Ribosome-binding factor A, here from an unclassified member of the Bdellovibrionales, poses a problem of mixed chemistry. Its site combines nonpolar side chains, exposed backbone and positive charges, and a binder must displace water from this surface without stranding polar groups. Every structure and outcome below is a computed estimate, plausible but never measured.

Target sequence: MTVSRRVQRVEKELQHIVAKYLVRGYKGRLRGLVSVSRVESNPKLRTAKVYVSIMGSDEDRDASLESLKDHLHDIQAHVSEQLRMKYVPRISIVLDEGLHRLLRVESLLRDISLEKKSTDQNDSDEE

Starting binder, 94 residues: DDDDILVLIVDRVVLIGDGEPEFSLSELMANARVISVEPGPEDNTFNVAFIANVGGVTILIAANVIARPGYSRRRVRRLLRRQFRRLRRAARRR

In silico complex, binder last:
């Protein structure tokens, strides 16, 4: 098992743990429609950035982001309880602009559609 | 208020049509409507599909939606539709 596969599994697990907590145990107030877009951990699993998209007014976005930052300790504690690892990554919350992520996913799907013509270089898989 | 919270995890976005439109996430969701809500892989989660039309491009969005315990898929659909209506109204500035 490679470190990158382990990291990907942990990132996915963190995404779900945080998303569930925001719905079922979170004590702060969230405004707008919230998405946990992705989690990006370093290879050694010491830190993890949790990317959050907040759909709504600018006021909703600012309020929800402030709430998440104010309750980061509680989020970290819940993650530590649920992840069941000896060493749990330190969580930080980052606002995801959403727009970039959606366009990137669309790009990857389009590239897959065109695979018969030729593969772009850089990644052999093209994702 | 807290009783109506939903959190999304977007799994897939598919664009149908020519071009690469730019839009904010709020703009996307203001043009979105729910196509389907089905039980998800875990309790109180749902596999949801949305469709939006922005800049002449049709966008299909598949997401896993996490809800509070006891929410039916009908309630989740209604809450999502309510949230999208709220986004549309905010965008129009009535």
């Amino acid at each position: 098992m490679t470190v990158s596969r382990r990291v990907q599994r942990v990132e996915k697990e963190l995404q779900h743990i945080v998303a569930k907590y925001l719905v079922r145990g979170y004590k702060g107030r969230l405004r707008g429609l919230v998405s946990v877009s992705r989690v990006e951990s370093n290879p050694k699993l010491r830190t993890a950035k949790v990317y959050v998209s907040i759909m709504g007014s600018d006021e909703d976005r600012d309020a929800s982001l402030e709430s998440l930052k104010d309750h980061l300790h509680d989020i970290q504690a819940h993650v530590s309880e649920q992840l069941r690892m000896k060493y749990v990554p330190r969580i930080s919350i980052v606002l995801d602009e959403g727009l970039h992520r959606l366009l990137r996913v669309e790009s990857l799907l389009r590239d897959i559609s065109l695979e018969k013509k030729s593969t772009d270089q850089n990644d052999s898989d093209e994702e | 208020d807290d009783d109506d919270i939903l959190v999304l995890i977007v799994d897939r976005v598919v664009l149908i049509g020519d071009g690469e439109p730019e839009f904010s996430l709020s703009e996307l969701m203001a043009n979105a409507r729910v196509i389907s809500v089905e039980p998800g892989p875990e309790d109180n989660t749902f596999n949801v599909a949305f469709i939006a039309n922005v800049g002449g491009v049709t966008i299909l969005i598949a997401a896993n939606v996490i809800a509070r315990p006891g929410y039916s898929r009908r309630r989740v659909r209604r809450l999502l539709r309510r949230q999208f209506r709220r986004l549309r109204r905010a965008a129009r500035r009535r």

Each mutant is compared with the parent sequence, the best design so far, and replaces it only when predicted to be better. Swaps are always in the binder.

## Mutant 1: position 9

With I to M at position 9, the modelled interface deteriorates. Both side chains reach from the binder's first strand to target Q15, H16 and A19, but binder D43 loses its hydrogen bond to target R24. Flexible methionine may fit less snugly than branched isoleucine.

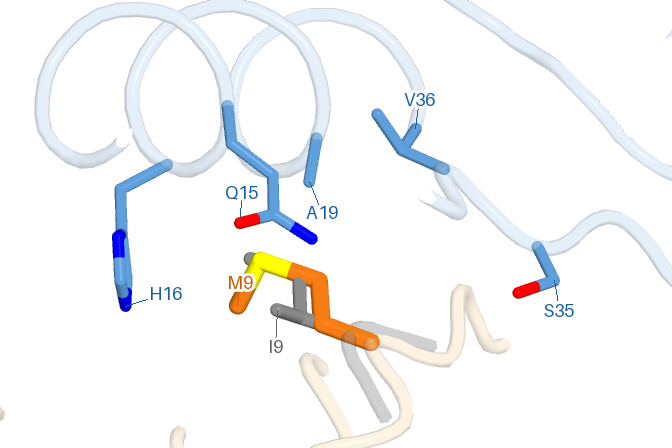
I to M at position 9, with the old side chain gray, the new one orange and target residues, including Q15, H16 and A19, blue. Each close-up shows one of several predicted models, with close polar atoms joined by dashes; only those that persist from model to model count as bonds in the text.

## Mutant 2: position 69

Swapping P to Q at position 69 leaves predicted binding about level. The loop proline only grazes target R24 and glutamine finds no lasting partner, so little seems to be at stake.

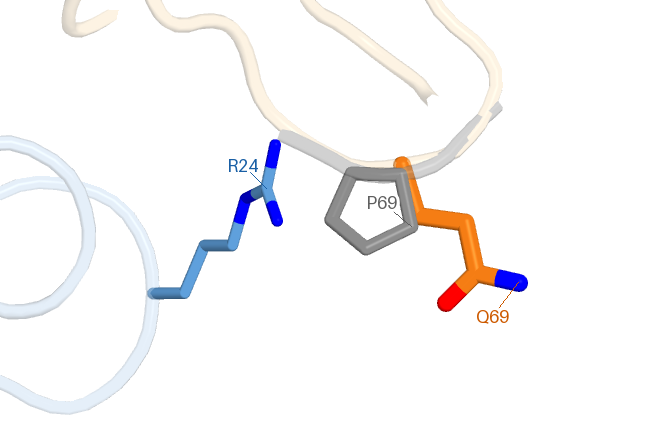
P to Q at position 69, with target R24.

## Mutant 3: position 26

S to E at position 26 makes little difference to the modelled interface. Serine, in the first helix, brushes target M55 and G56, whereas glutamate forms a salt bridge with target R61. Losing the bond from binder D43 to target R24 may offset this gain.

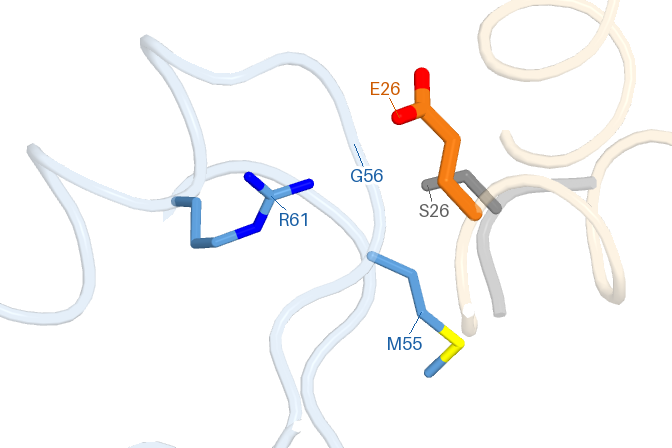
S to E at position 26, with target M55, G56 and R61.

## Mutant 4: positions 10, 15 and 23

Combining V to A at position 10, L to M at 15 and F to L at 23 gives a much weaker expected binder. The pose shifts. Binder position 23 gives up its packing against target L99 and L103, while the new methionine meets L103. Position 10 remains marginal, and no single swap can be blamed.

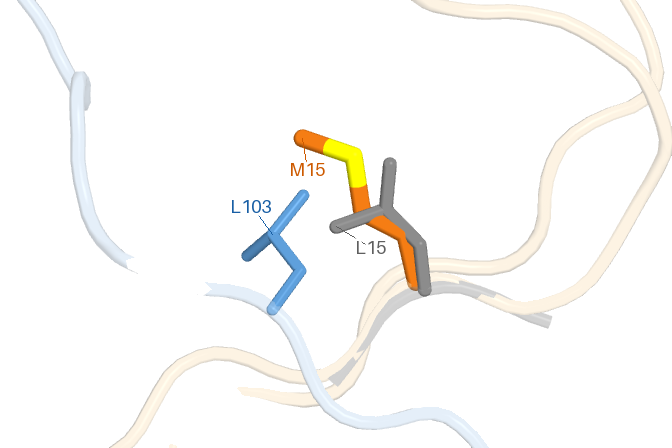
L to M at position 15, with target L103 and the old binder overlaid on the new pose.

## Mutant 5: position 23

Alone, F to L at position 23 leaves the modelled interface about as good. Leucine hardly reaches target L99, but binder L15 and L28 pick up target L103 and L99, perhaps compensating. The previous setback therefore appears to need at least one of its other swaps.

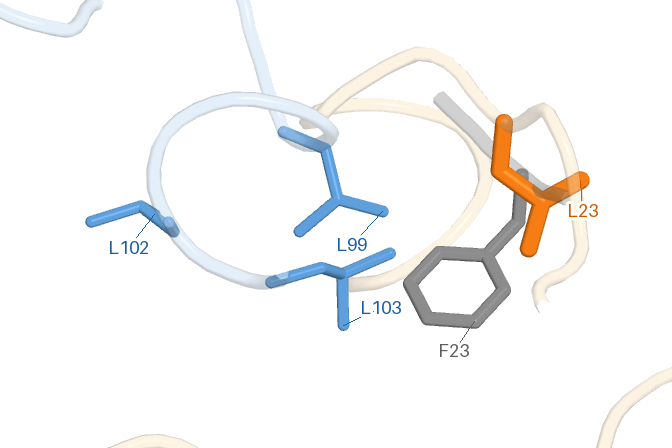
F to L at position 23, with target L99, L102 and L103.

## Mutant 6: positions 8, 66 and 87

The modelled interface deteriorates sharply with L to V at position 8, I to R at 66 and L to M at 87. No reliable pose emerges. The original residues cover target L33 and S35; A19, K20 and V23; and M55 and G56, respectively. Arginine near target K20 could be repelled, but the effects cannot be separated.

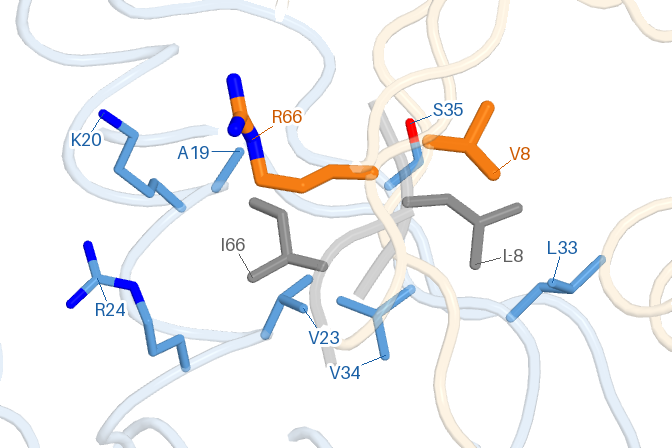
L to V at position 8 and I to R at 66, with target residues including A19, K20, V23 and L33.

## Mutant 7: position 7

V to T at position 7 is expected to make a far weaker binder. Valine sits on the first strand against target A19, V23 and V34. Threonine, similar in shape, hydrogen-bonds to the A19 backbone but packs only against V23. That bond probably fails to repay the cost of burying a hydroxyl among nonpolar groups.

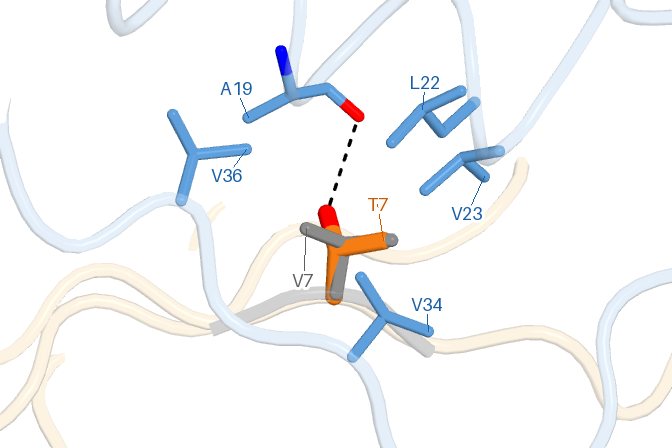
V to T at position 7, with target residues including A19, V23 and V34.

## Mutant 8: position 66

With I to F at position 66, the modelled interface improves. This strand residue keeps target A19, K20 and V23 and now also reaches H16. The broad ring plausibly covers more of the target helix, although binder R68 leaves target V23. This mutant becomes the parent sequence.

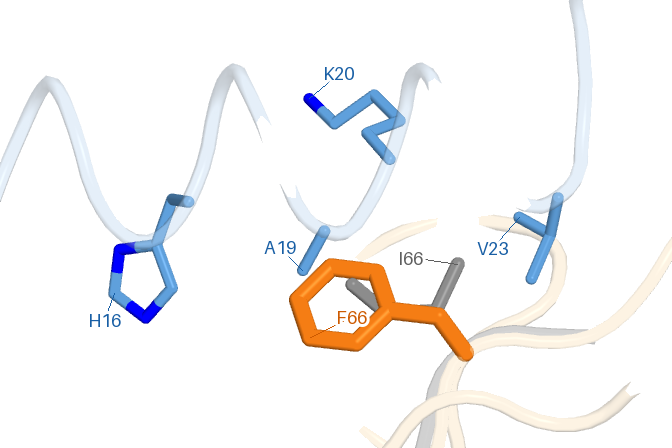
I to F at position 66, with target H16, A19, K20 and V23 and the old binder overlaid on the new pose.

## Mutant 9: positions 8, 42 and 77

A much weaker binder is predicted from L to A at position 8, E to A at 42 and R to I at 77. Alanine 8 keeps the binder's backbone bonds to target V34 and V36 but loses target L33. The salt bridge from binder position 42 to target K20 also goes, and the pose shifts. Either loss could matter; position 77 has no stable contact before or after.

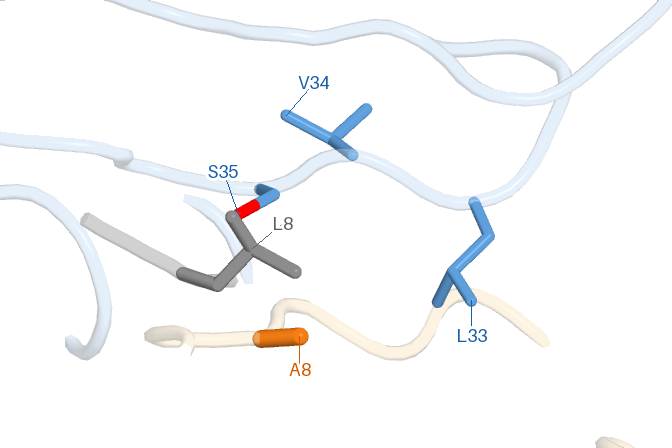
L to A at position 8, with target L33, V34 and S35.

## Mutant 10: position 40

The modelled interface holds steady with G to S at position 40. Neither loop residue engages the target. Binder N44, T45 and A67 gain hydrogen bonds to target R24, perhaps balanced by lost packing on target V23 and M55.

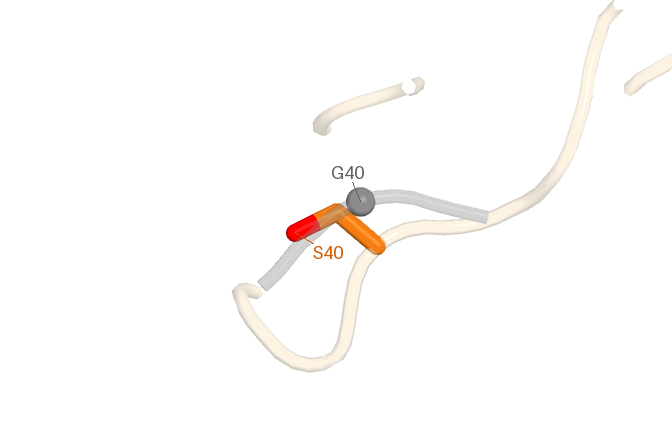
G to S at position 40, with the old binder overlaid on the new pose and no target residue near enough to draw.

## Mutant 11: positions 9, 49 and 66

Together, I to V at position 9, A to G at 49 and F to V at 66 make the modelled interface deteriorate greatly. The smaller valines lose target A19 and H16, respectively, and the pose shifts. Thinner coverage of the target helix may contribute, as may glycine loosening a binder strand away from the interface.

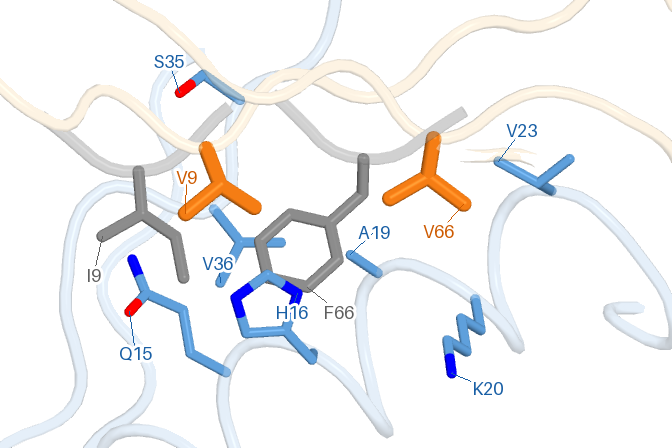
I to V at position 9 and F to V at 66, with target residues including Q15, H16, A19 and V23.

## Mutant 12: position 21

P to G at position 21 is expected to give a stronger binder. Proline makes no stable contact, and glycine only skims target L103 and V105, so direct contacts explain little. Glycine restores a backbone NH and adds flexibility, which may help the second strand settle; binder L28 now reaches target L102. The swap joins the parent sequence.

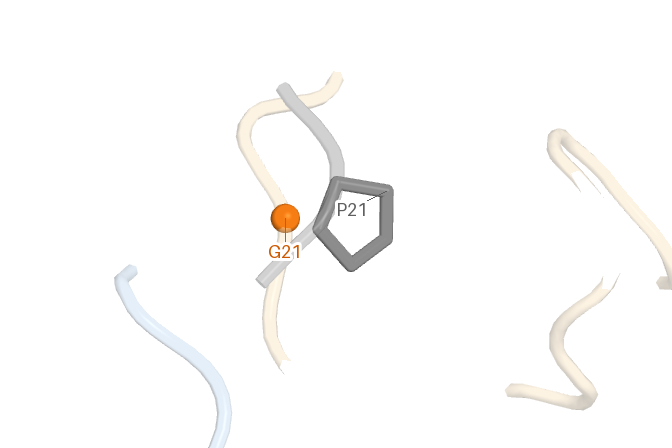
P to G at position 21, with the old binder overlaid on the new pose and no target residue near enough to draw.

## Mutant 13: positions 17, 37 and 74

The modelled interface deteriorates markedly with G to M at position 17, V to Y at 37 and R to H at 74. None of these positions holds a target contact before or after. The pose shifts and binder V13 and L28 leave target L102, but the cause is unclear.

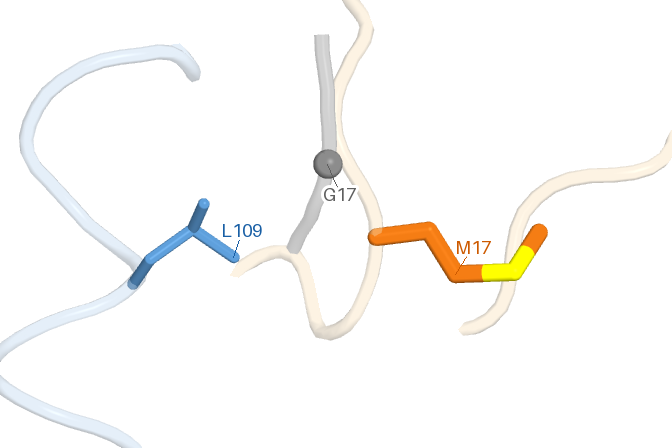
G to M at position 17, with target L109.

## Mutant 14: position 25

Swapping L to V at position 25 yields a far weaker expected binder. Leucine extends from the first helix onto target M55, which valine scarcely reaches. Valine's shorter side chain and poorer helix preference may both matter. New salt bridges to target R29 and D111 do not compensate.

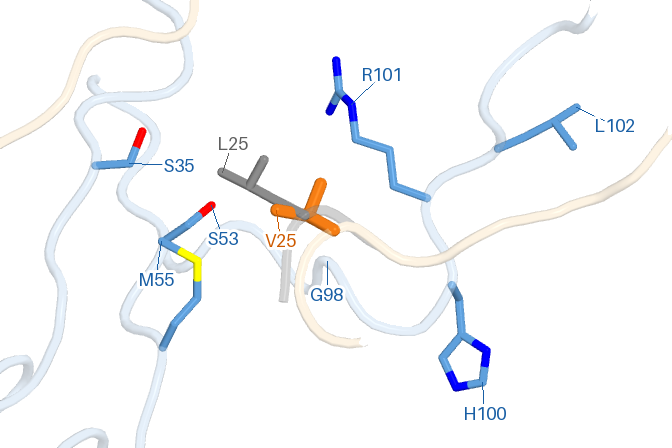
L to V at position 25, with target residues including M55, G98 and R101.

## Mutant 15: position 8

With L to R at position 8, the modelled interface deteriorates severely, leaving no dependable pose. Leucine lies against target L33 and S35 while its backbone pairs with target V34 and V36. A long, charged side chain probably cannot be accommodated here. The earlier valine and alanine mutants, though confounded, also fit a preference for leucine.

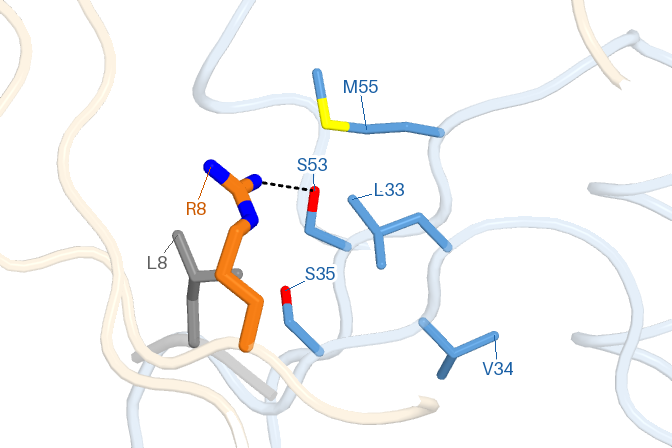
L to R at position 8, with target residues including L33, V34 and S35.

## Mutant 16: positions 8, 22 and 81

L to R at position 8, E to D at 22 and R to K at 81 produce a much weaker predicted binder. Again there is no credible pose. Binder E22 forms a salt bridge with target R101 in the parent sequence, while binder R81 has no partner. Arginine 8 alone is enough for this outcome, masking the other swaps.

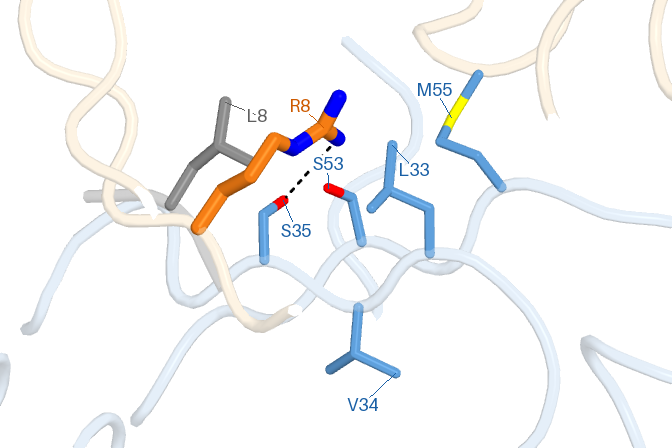
L to R at position 8, with target residues including L33, S35 and M55.

## Mutant 17: positions 15, 16 and 90

The modelled interface improves with L to P at position 15, I to L at 16 and A to L at 90. Positions 15 and 16 release target V105 and L109, while leucine 90, in the second helix, settles against target G56 and S57, which alanine only brushes. Binder L25 gains a backbone bond to target G98. Both added packing and rearrangement may help, but no swap is isolated. All three are kept.

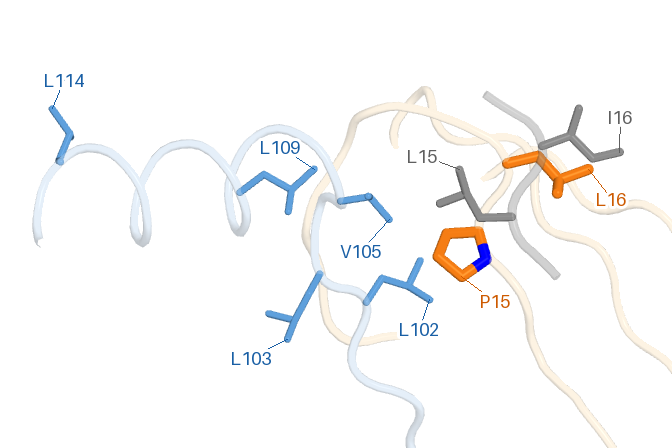
L to P at position 15 and I to L at 16, with target residues including L102, L103, V105 and L109.

## What the target wants

Mutant 17 is the best design overall, with a confidently modelled interface and much stronger predicted binding than the start. It carries P15, L16, G21, F66 and L90.

Final binder: DDDDILVLIVDRVVPLGDGEGEFSLSELMANARVISVEPGPEDNTFNVAFIANVGGVTILIAANVFARPGYSRRRVRRLLRRQFRRLRRLARRR

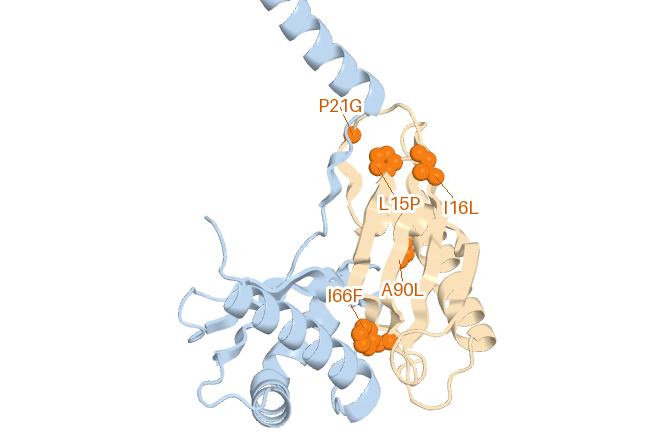
The final complex, with the target pale blue, the binder pale orange and side chains that differ from the start as orange spheres.

The predictions favor backbone pairing surrounded by well-fitted nonpolar side chains. Binder L8 pairs with target V34 and V36 while covering L33. Beside it, binder V7, I9 and aromatic F66 cover the target helix from Q15 to V23. Binder L25 supplies the reach to meet target M55, with binder M29, L87 and L90 around that patch. Binder G21, F23 and L25 add backbone bonds to target L102, H100 and G98.

The models disfavor a hydroxyl at binder position 7, arginine at 8, methionine at 9 and a shorter side chain at 25. Salt bridges, such as binder E42 with target K20, suit the rim, but adding one brings no evident predicted gain and seems a poor substitute for close nonpolar packing.